The starting design was a 63-residue minibinder that laid two helices against the bacterial dual-action ribosomal maturation protein DarP.

Target sequence: MWTDDPDDYEPELPPSKSQLKRDSAALHDLGQELIELPPEQLARLDLPPGLLDAVRLGQTITAHGGLRRQRKYIGKLLRDLDPEPIRQALADLKVVSADAVRLQHTCERWRERMLAGGDAAVNEFLAEYPEADRQKLRQLVRDGQRERQAGQAPRAARALFRHVRETLSADADADGTGEFEEEAPEAD

Starting binder sequence: QDDDADEYARRLFSALKQLQEVRRRLRHGHGHDHDDDKAEEKALRKKLISFYQAYQSAERAAQ

Backbone model:
């Protein structure tokens, strides 16, 4: 093409109007995520002081109109810095939180199966997690059944939960490829 | 109790920063260092889950 004229060169195209609109909406969403954080977590993000103050103020606002204006202001502040480290930290925290919830529910389901089913359910668990300690599991299940029947504090049931969690955490490390692991919650 | 929650929040966010750095190295790393960085990323993800759960437990106990 004949456009070697220096005046016709554009070094790099500016973002489209649609891209600028999406970028602005994304920054508003990020600002809302910051407002929704527990205050002790917000303090750990190493935010610039002006942004930190603006987010903390947003956390105190109860009126919908005032909060909307504060979110827009926070979005403006986010435009003046590189928000990617903040976005990455929040995304990682969200993934970690979801993984923690899934692990908790899986451990609760196994605990209840074992407390209800006794040795048969322990055998099912050991078929999936052969490195688990059979004698410890049996002891905890029997003690947990006893305390539940007696209406006592669930000390053994809590210990069973922790033991299951330790087992599941160790097994996940042994695979090393959790990316392709299918995880479907069991129906209770 | 509040001291425990603050400590686990500190560890959680310190590990998040380390994870971001490991991921940066994975984008620019070499084959040998690449395998070591993959192992570190996995270990950090396990630590993050553990610290998050400990943080939640400590936060609930403080209430």
């Amino acid at each position: 093409m004949w456009t070697d004229d220096p005046d016709d060169y554009e070094p790099e195209l500016p973002p489209s109007k649609s891209q600028l609109k999406r970028d602005s909406a994304a920054l508003h969403d990020l600002g809302q995520e910051l407002i929704e954080l527990p205050p002790e977590q917000l303090a750990r993000l190493d935010l610039p002081p002006g942004l930190l103050d603006a987010v903390r103020l947003g956390q105190t606002i109860t009126a919908h109109g005032g909060l909307r204006r504060q979110r827009k202001y926070i979005g403006k502040l986010l435009r003046d810095l590189d928000p990617e480290p903040i976005r990455q930290a929040l995304a990682d925290l969200k993934v970690v939180s979801a993984d923690a919830v899934r692990l908790q529910h899986t451990c609760e389901r196994w605990r209840e199966r074992m407390l209800a089913g006794g040795d048969a359910a322990v055998n099912e668990f050991l078929a999936e997690y052969p490195e688990a300690d059979r004698q410890k599991l049996r002891q905890l299940v029997r003690d947990g059944q006893r305390e539940r029947q007696a209406g006592q504090a669930p000390r053994a049931a809590r210990a069973l939960f922790r033991h299951v969690r330790e087992t599941l955490s160790a097994d996940a490390d042994a695979d090393g490829t959790g990316e392709f692991e299918e995880e479907a919650p069991e129906a209770d | 109790q509040d001291d425990d929650a603050d400590e686990y929040a500190r560890r959680l966010f310190s590990a998040l920063k380390q994870l971001q750095e490991v991921r940066r190295r994975l984008r620019h790393g070499h084959g040998h260092d690449h395998d070591d960085d993959k192992a570190e990323e996995k270990a950090l993800r396990k630590k993050l889950i553990s610290f998050y759960q400990a943080y939640q437990s400590a936060e609930r106990a403080a209430q």

On the binder's first helix, Phe13 rested against target Gln41, Arg44 and Leu45, while Lys17 and Arg23 formed salt bridges with target Asp46 and Asp92, respectively. On its second helix, Leu48, Ile49 and Tyr52 covered a helical stretch of the target from Leu93 to Ala100. All structures and binding outcomes described here were computed from modelled interfaces, not measured.

## Variant 1: positions 13 and 52

The first variant changed binder phenylalanine 13 to valine and tyrosine 52 to aspartate. Phe13 had lain against target Gln41, Arg44 and Leu45, and Tyr52 against target Leu93, Val96, Ser97 and Ala100, with a hydrogen bond to Ser97. On a first computed look, the pair seemed to hurt binding, and the starting design remained the working design.

The variant could not be placed reliably on the target. Shrinking one aromatic side chain and replacing another with a charge probably weakened nonpolar packing, though the effects were not separated.

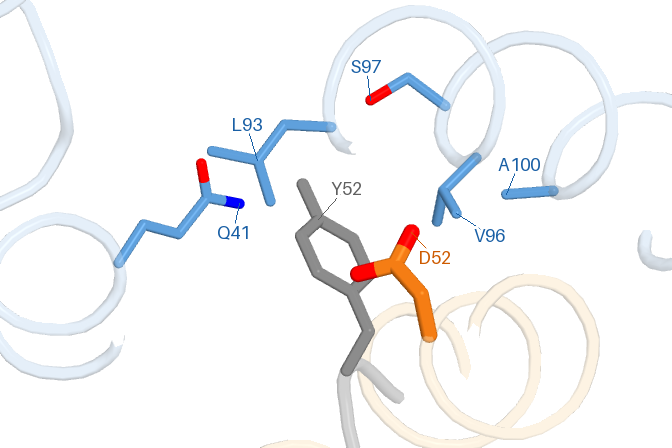
Tyrosine 52 to aspartate, with the old side chain gray, the new one orange, and target Gln41, Leu93, Val96, Ser97 and Ala100 blue. Here and below, any dashes link polar atoms that lie close in one sampled model; the text follows the consensus of the predictions, so the two can differ.

## Variant 2: positions 45 and 53

Binder arginine 45, salt-bridged to target Asp99, was changed to tyrosine, and glutamine 53, hydrogen-bonded to the backbone of target Ala100, to histidine. With both in place, the binder was predicted to outperform the working design, and both were kept.

Tyr45 hydrogen-bonded to target Asp99 and lay against Val96, while His53 met target Phe161 and hydrogen-bonded to Arg165. The binder shifted, bringing its Phe13 onto target Leu93. The rings plausibly helped by combining packing with polar contacts, but neither could be credited alone.

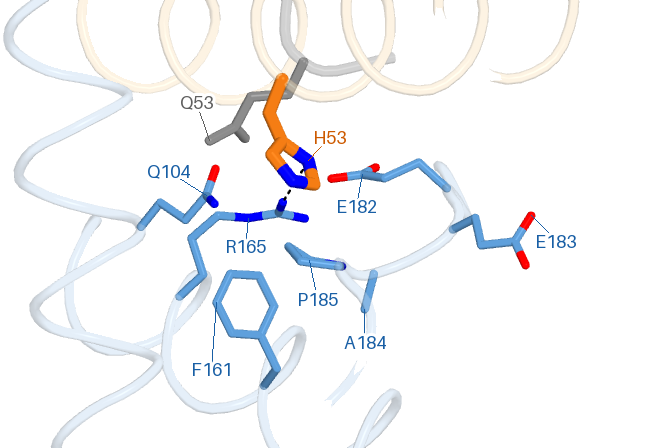
Glutamine 53 to histidine, near target Gln104, Phe161 and Arg165.

## Variant 3: positions 12 and 48

This variant changed binder leucine 12 to proline and leucine 48 to valine. The leucines had touched target Leu93 and Val96, respectively. Checked in silico, it looked like a severe downgrade and was discarded.

No dependable bound structure emerged. Proline lacks the backbone hydrogen that a helix needs and was a likely cause, although the shorter valine may have contributed.

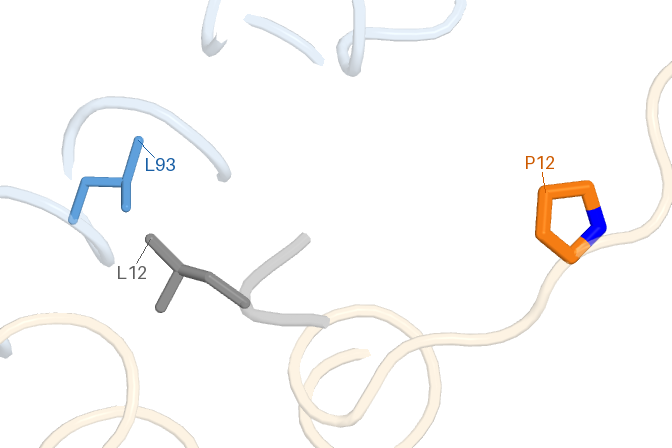
Leucine 12 to proline beside target Leu93, with the variant laid onto the earlier pose.

## Variant 4: positions 11, 16, 20 and 47

The binder changes were arginine 11 to asparagine, leucine 16 to isoleucine, glutamine 20 to methionine and lysine 47 to arginine. Arg11 had grazed target Phe180, and Gln20 the surface around target Gln88. Leu16 had sat against target Ala89, Asp92 and Leu93, and Lys47 had paired with target Asp175. The predicted effect on affinity was strongly detrimental, so none was kept.

With the binder's placement uncertain, contacts could not identify the cause. One possibility was that isoleucine, which branches near the backbone, fitted poorly at position 16.

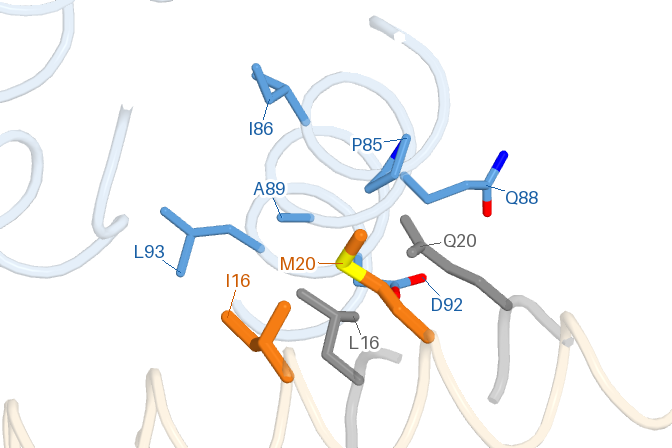
Leucine 16 to isoleucine and glutamine 20 to methionine, near target Pro85, Gln88, Ala89, Asp92 and Leu93.

## Variant 5: positions 12 and 45

Binder leucine 12, which touched target Leu93, was changed to isoleucine, and tyrosine 45, which engaged target Val96 and Asp99, to asparagine. With these installed, the design was expected to be a far inferior binder, and it was set aside.

The model found no trustworthy arrangement. Asparagine may have been too short to replace the ring, or position 12 may have needed leucine's shape.

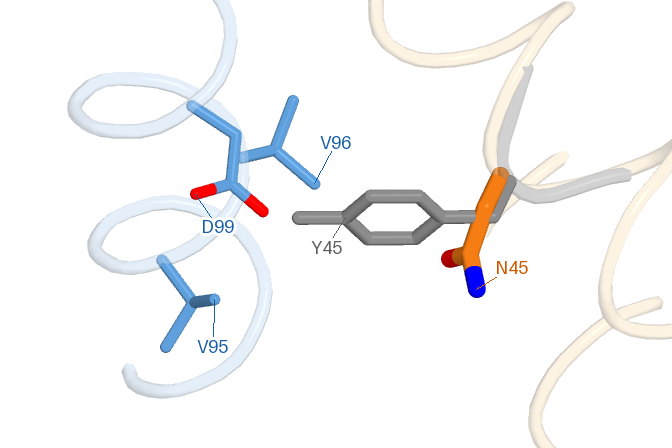
Tyrosine 45 to asparagine near target Val95, Val96 and Asp99, with the variant laid onto the earlier pose.

## Variant 6: position 47

Binder lysine 47, salt-bridged to target Asp175, was changed to glutamate. According to the prediction, this variant bound worse than the working design, so lysine stayed.

Glu47 made no lasting target contact, and binder Leu16 lost touch with target Leu93. Reversing the charge probably turned attraction to this acidic loop into repulsion.

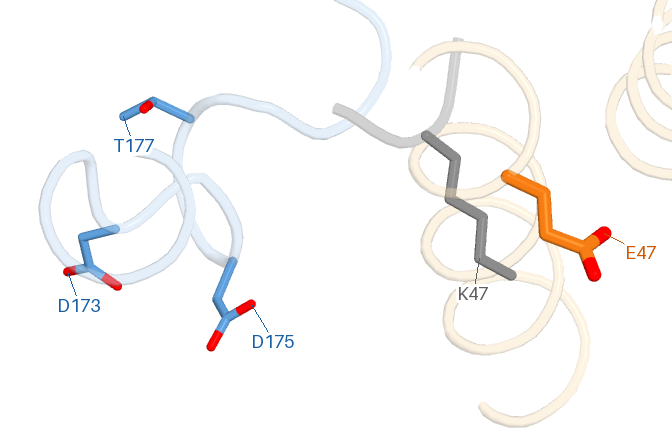
Lysine 47 to glutamate, near target Asp173, Asp175 and Thr177.

## Variant 7: position 9

Binder alanine 9, which only brushed target Glu40 and Arg44, was changed to leucine. In the calculation, this seemed to help binding greatly, and Leu9 joined the working design.

Leucine settled against target Glu40, Gln41 and Arg44. Elsewhere, binder Tyr52 gained a hydrogen bond to target Gln41, and binder His53 reached target Leu103. The larger side chain probably filled space that alanine had left open. Even polar residues can offer a packing surface, because their stems are hydrocarbon.

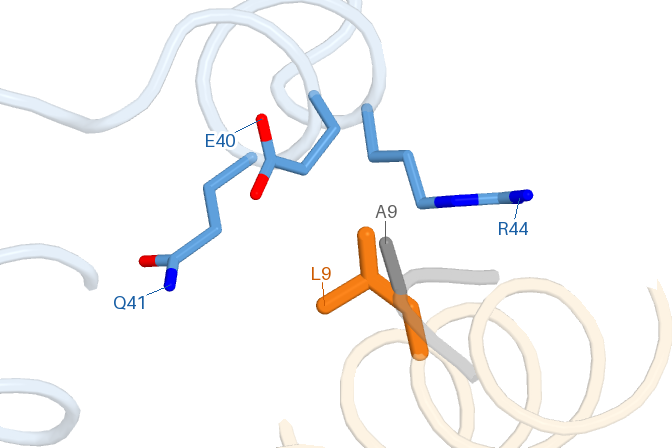
Alanine 9 to leucine, beside target Glu40, Gln41 and Arg44.

## Variant 8: position 53

Binder histidine 53 was changed to lysine. It had contacted target Ala100, Leu103 and Phe161 and hydrogen-bonded to Gln104 and Arg165. With lysine in place, the binder was predicted to fall far short of the working design, and histidine was retained.

Lys53 still touched target Ala100 and Leu103, but it lost the hydrogen bonds and put a positive charge near target Arg165, and the binder shifted. The site apparently preferred a compact, largely neutral ring.

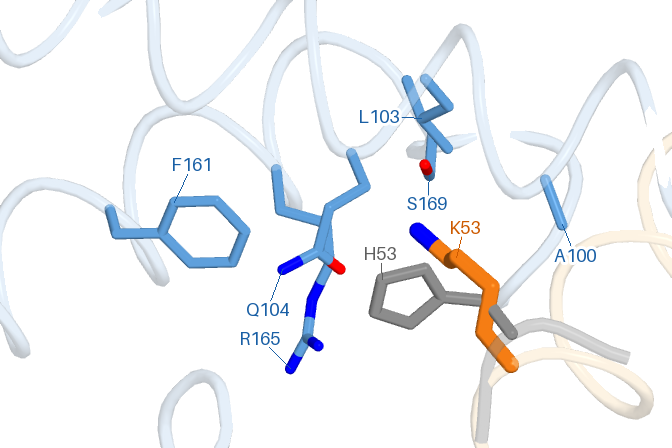
Histidine 53 to lysine, among target Ala100, Leu103, Gln104, Phe161 and Arg165.

## Variant 9: positions 40 and 43

Binder glutamate 40 was changed to lysine and alanine 43 to arginine. Neither had touched the target consistently. Evaluated computationally, the pair looked like an upgrade and was carried forward.

Arg43 met target Glu179, while Lys40 remained free. The binder moved, gaining a hydrogen bond from its Gln56 to target Ser97 and giving up packing against target Phe180. Added positive charge may have suited the target's acidic tail, though neither change was tested alone.

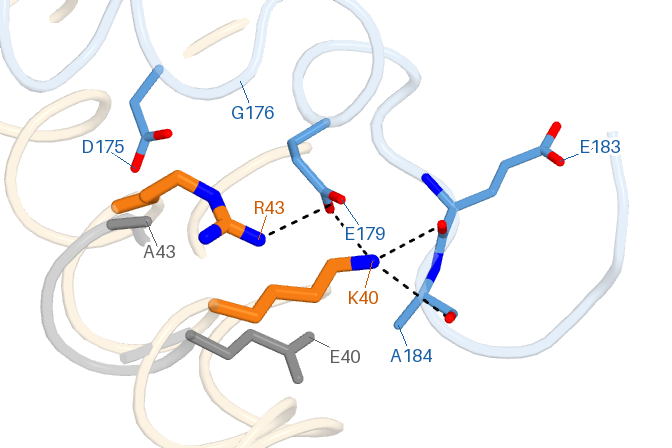
Alanine 43 to arginine and glutamate 40 to lysine, with target Asp175, Glu179 and Glu183.

## Variant 10: position 13

Binder phenylalanine 13, nestled among target Gln41, Arg44, Leu45 and Leu93, was changed to tryptophan. The computed effect on affinity was detrimental, and phenylalanine stayed.

Trp13 hydrogen-bonded to the backbone of target Arg44 but lost Gln41, and the bond between binder Gln56 and target Ser97 disappeared. The bulkier ring probably disturbed the seating of the helices.

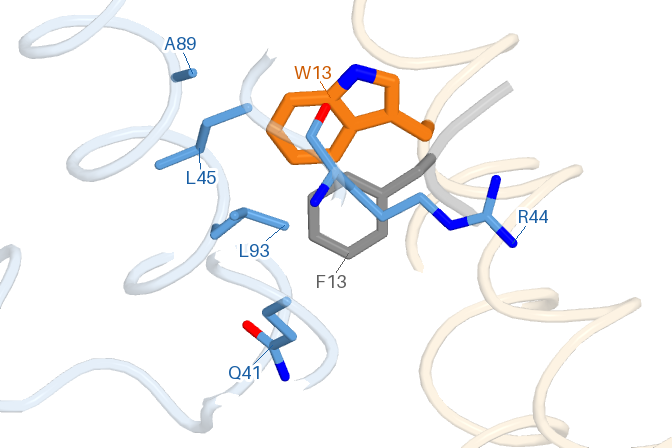
Phenylalanine 13 to tryptophan, among target Gln41, Arg44, Leu45 and Leu93.

## Variant 11: position 46

Binder lysine 46, which leaned on target Ala172, was changed to glutamate. With it installed, the design was expected to be an equivalent binder, and the change was not adopted.

Glu46 had no persistent partner, suggesting that the lost contact had contributed little. The same reversal had been costly at neighboring position 47.

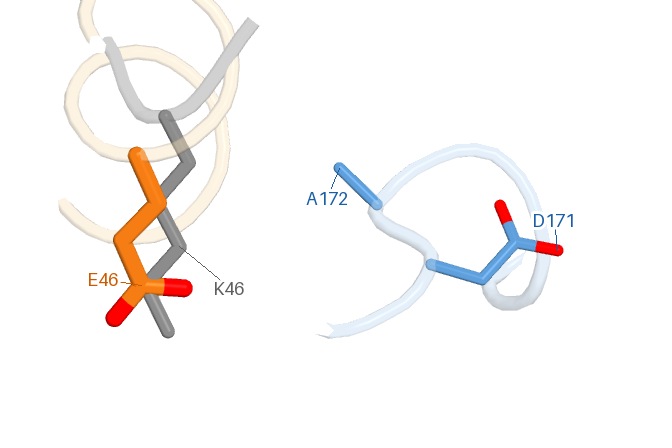
Lysine 46 to glutamate, near target Asp171 and Ala172.

## Variant 12: positions 40 and 54

Binder lysine 40 was changed to arginine and alanine 54 to glutamate. Neither had held a stable target contact. According to the prediction, the variant bound about as well as the working design, which was left unchanged.

Arg40 stayed unengaged, while Glu54 formed a salt bridge with target Arg165. The cost of stripping water from both charges may have offset their attraction.

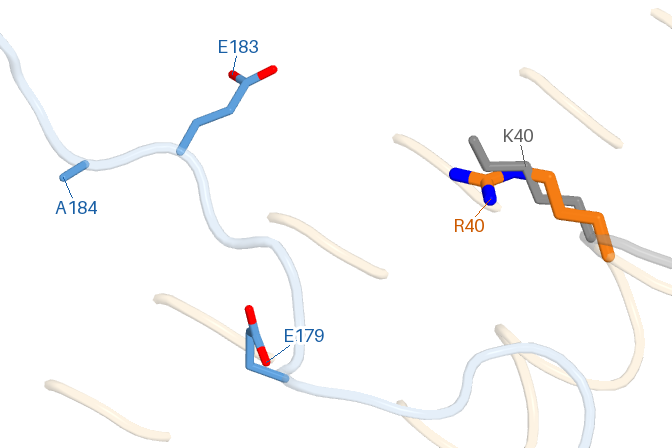
Lysine 40 to arginine, with target Glu179, Glu183 and Ala184.

## Variant 13: positions 6, 19, 32 and 52

This variant changed binder aspartate 6 to glutamine, leucine 19 to tyrosine, histidine 32 to glycine and tyrosine 52 to methionine. Asp6 had paired with target Arg44, Leu19 had skimmed target Asp92, and His32, in the loop, had no regular partner. Tyr52 had covered target Leu93, Val96, Ser97 and Ala100. In the model, the set seemed to help binding, and it entered the working design.

Gln6 hydrogen-bonded to target Arg44, Tyr19 lay against target Asp92, and Gly32 remained free. Met52 kept the tyrosine's partners except Leu93, while a few first-helix contacts were lost. Fuller packing at position 19 or a flexible nonpolar chain at 52 might have helped, but no contribution was isolated.

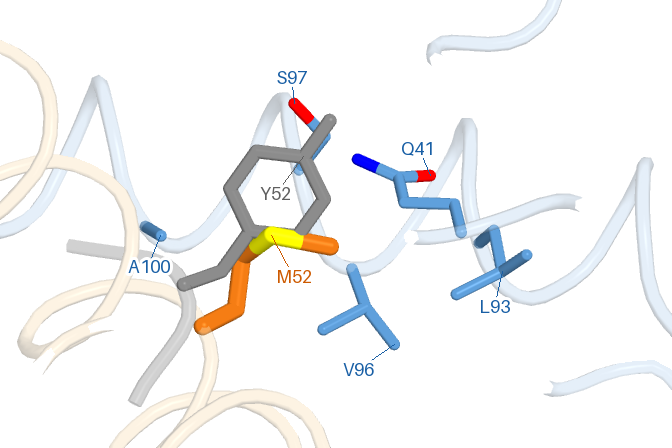
Tyrosine 52 to methionine, with target Gln41, Leu93, Val96, Ser97 and Ala100.

## Variant 14: position 48

Binder leucine 48, resting on target Val96, was changed to methionine. With methionine in place, the binder was predicted to roughly match the working design, so leucine stayed.

Met48 touched the same valine, which apparently accepted either similarly sized nonpolar side chain.

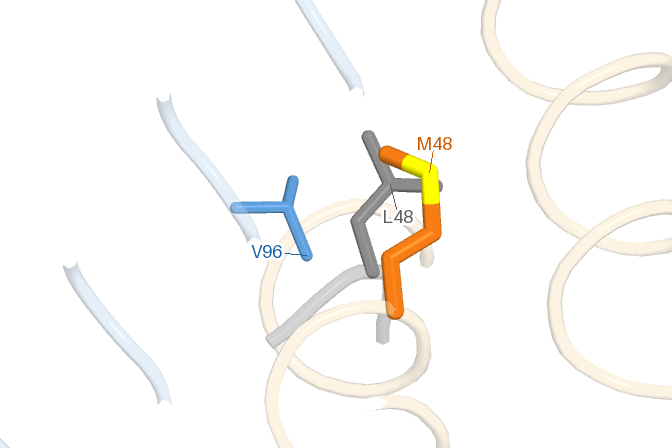
Leucine 48 to methionine, beside target Val96.

## Variant 15: position 10

Binder arginine 10, close to the likewise positive target Arg44, was changed to glutamate. In silico, the change appeared to make little difference, and it was not kept.

Glu10 made only glancing contact with Arg44 and formed no salt bridge. Water may have screened the original repulsion, leaving little to gain.

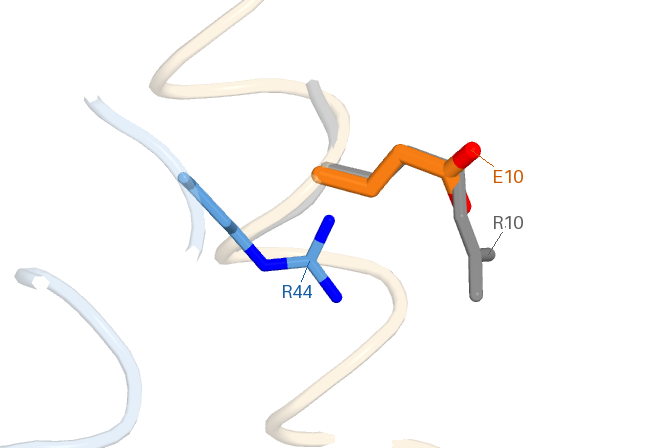
Arginine 10 to glutamate near target Arg44, with the old binder laid onto the new pose.

## Variant 16: position 55

Binder tyrosine 55, by then only lightly touching target Glu40 and Gln41, was changed to serine. The predicted effect on affinity was severely detrimental, and tyrosine was retained.

No reliable complex was obtained, and such light contacts did not explain so large a loss. The ring may have supported the binder's own fold.

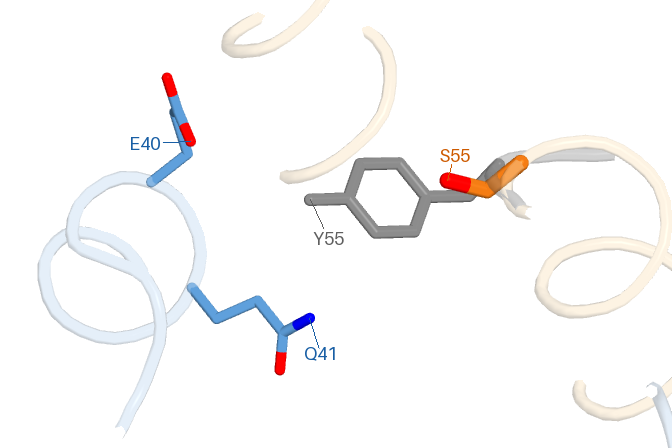
Tyrosine 55 to serine near target Glu40 and Gln41, with the variant laid onto the earlier pose.

## The resulting design

Variant 13 was the best design overall, with a confidently modelled interface and far better predicted binding than the start. It carried the new residues Gln6, Leu9, Tyr19, Gly32, Lys40, Arg43, Tyr45, Met52 and His53.

Final binder sequence: QDDDAQEYLRRLFSALKQYQEVRRRLRHGHGGDHDDDKAKEKRLYKKLISFMHAYQSAERAAQ

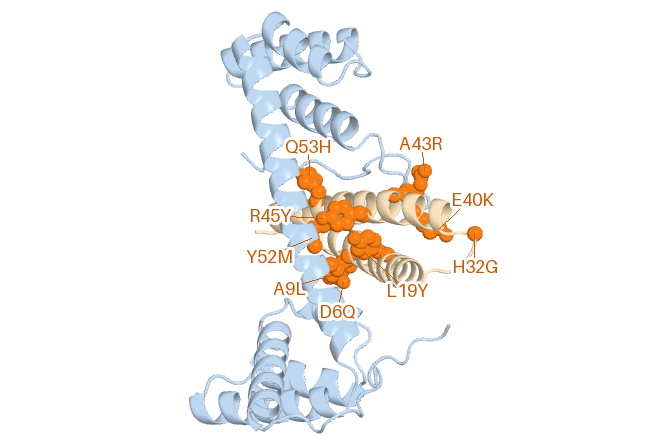
The whole final complex, with the target pale blue, the binder pale orange and side chains that differ from the start as orange spheres.

On the binder's first helix, the predictions favored leucine at 9 and phenylalanine at 13 against the target surface around Gln41 and Arg44. On the second, they favored substantial uncharged side chains over target Val96: tyrosine at 45, leucine or methionine at 48, and methionine or tyrosine at 52, although 45 and 52 were varied only alongside other changes. They also favored histidine at 53, beside target Gln104, Phe161 and Arg165, and positive charge toward the acidic tail, most clearly lysine at 47.

The predictions disfavored tryptophan at binder position 13, glutamate at 47, lysine at 53 and serine at 55. Less directly, the combined changes argued against valine at 13, asparagine at 45, aspartate at 52, and replacing the binder's Leu12 or Leu16.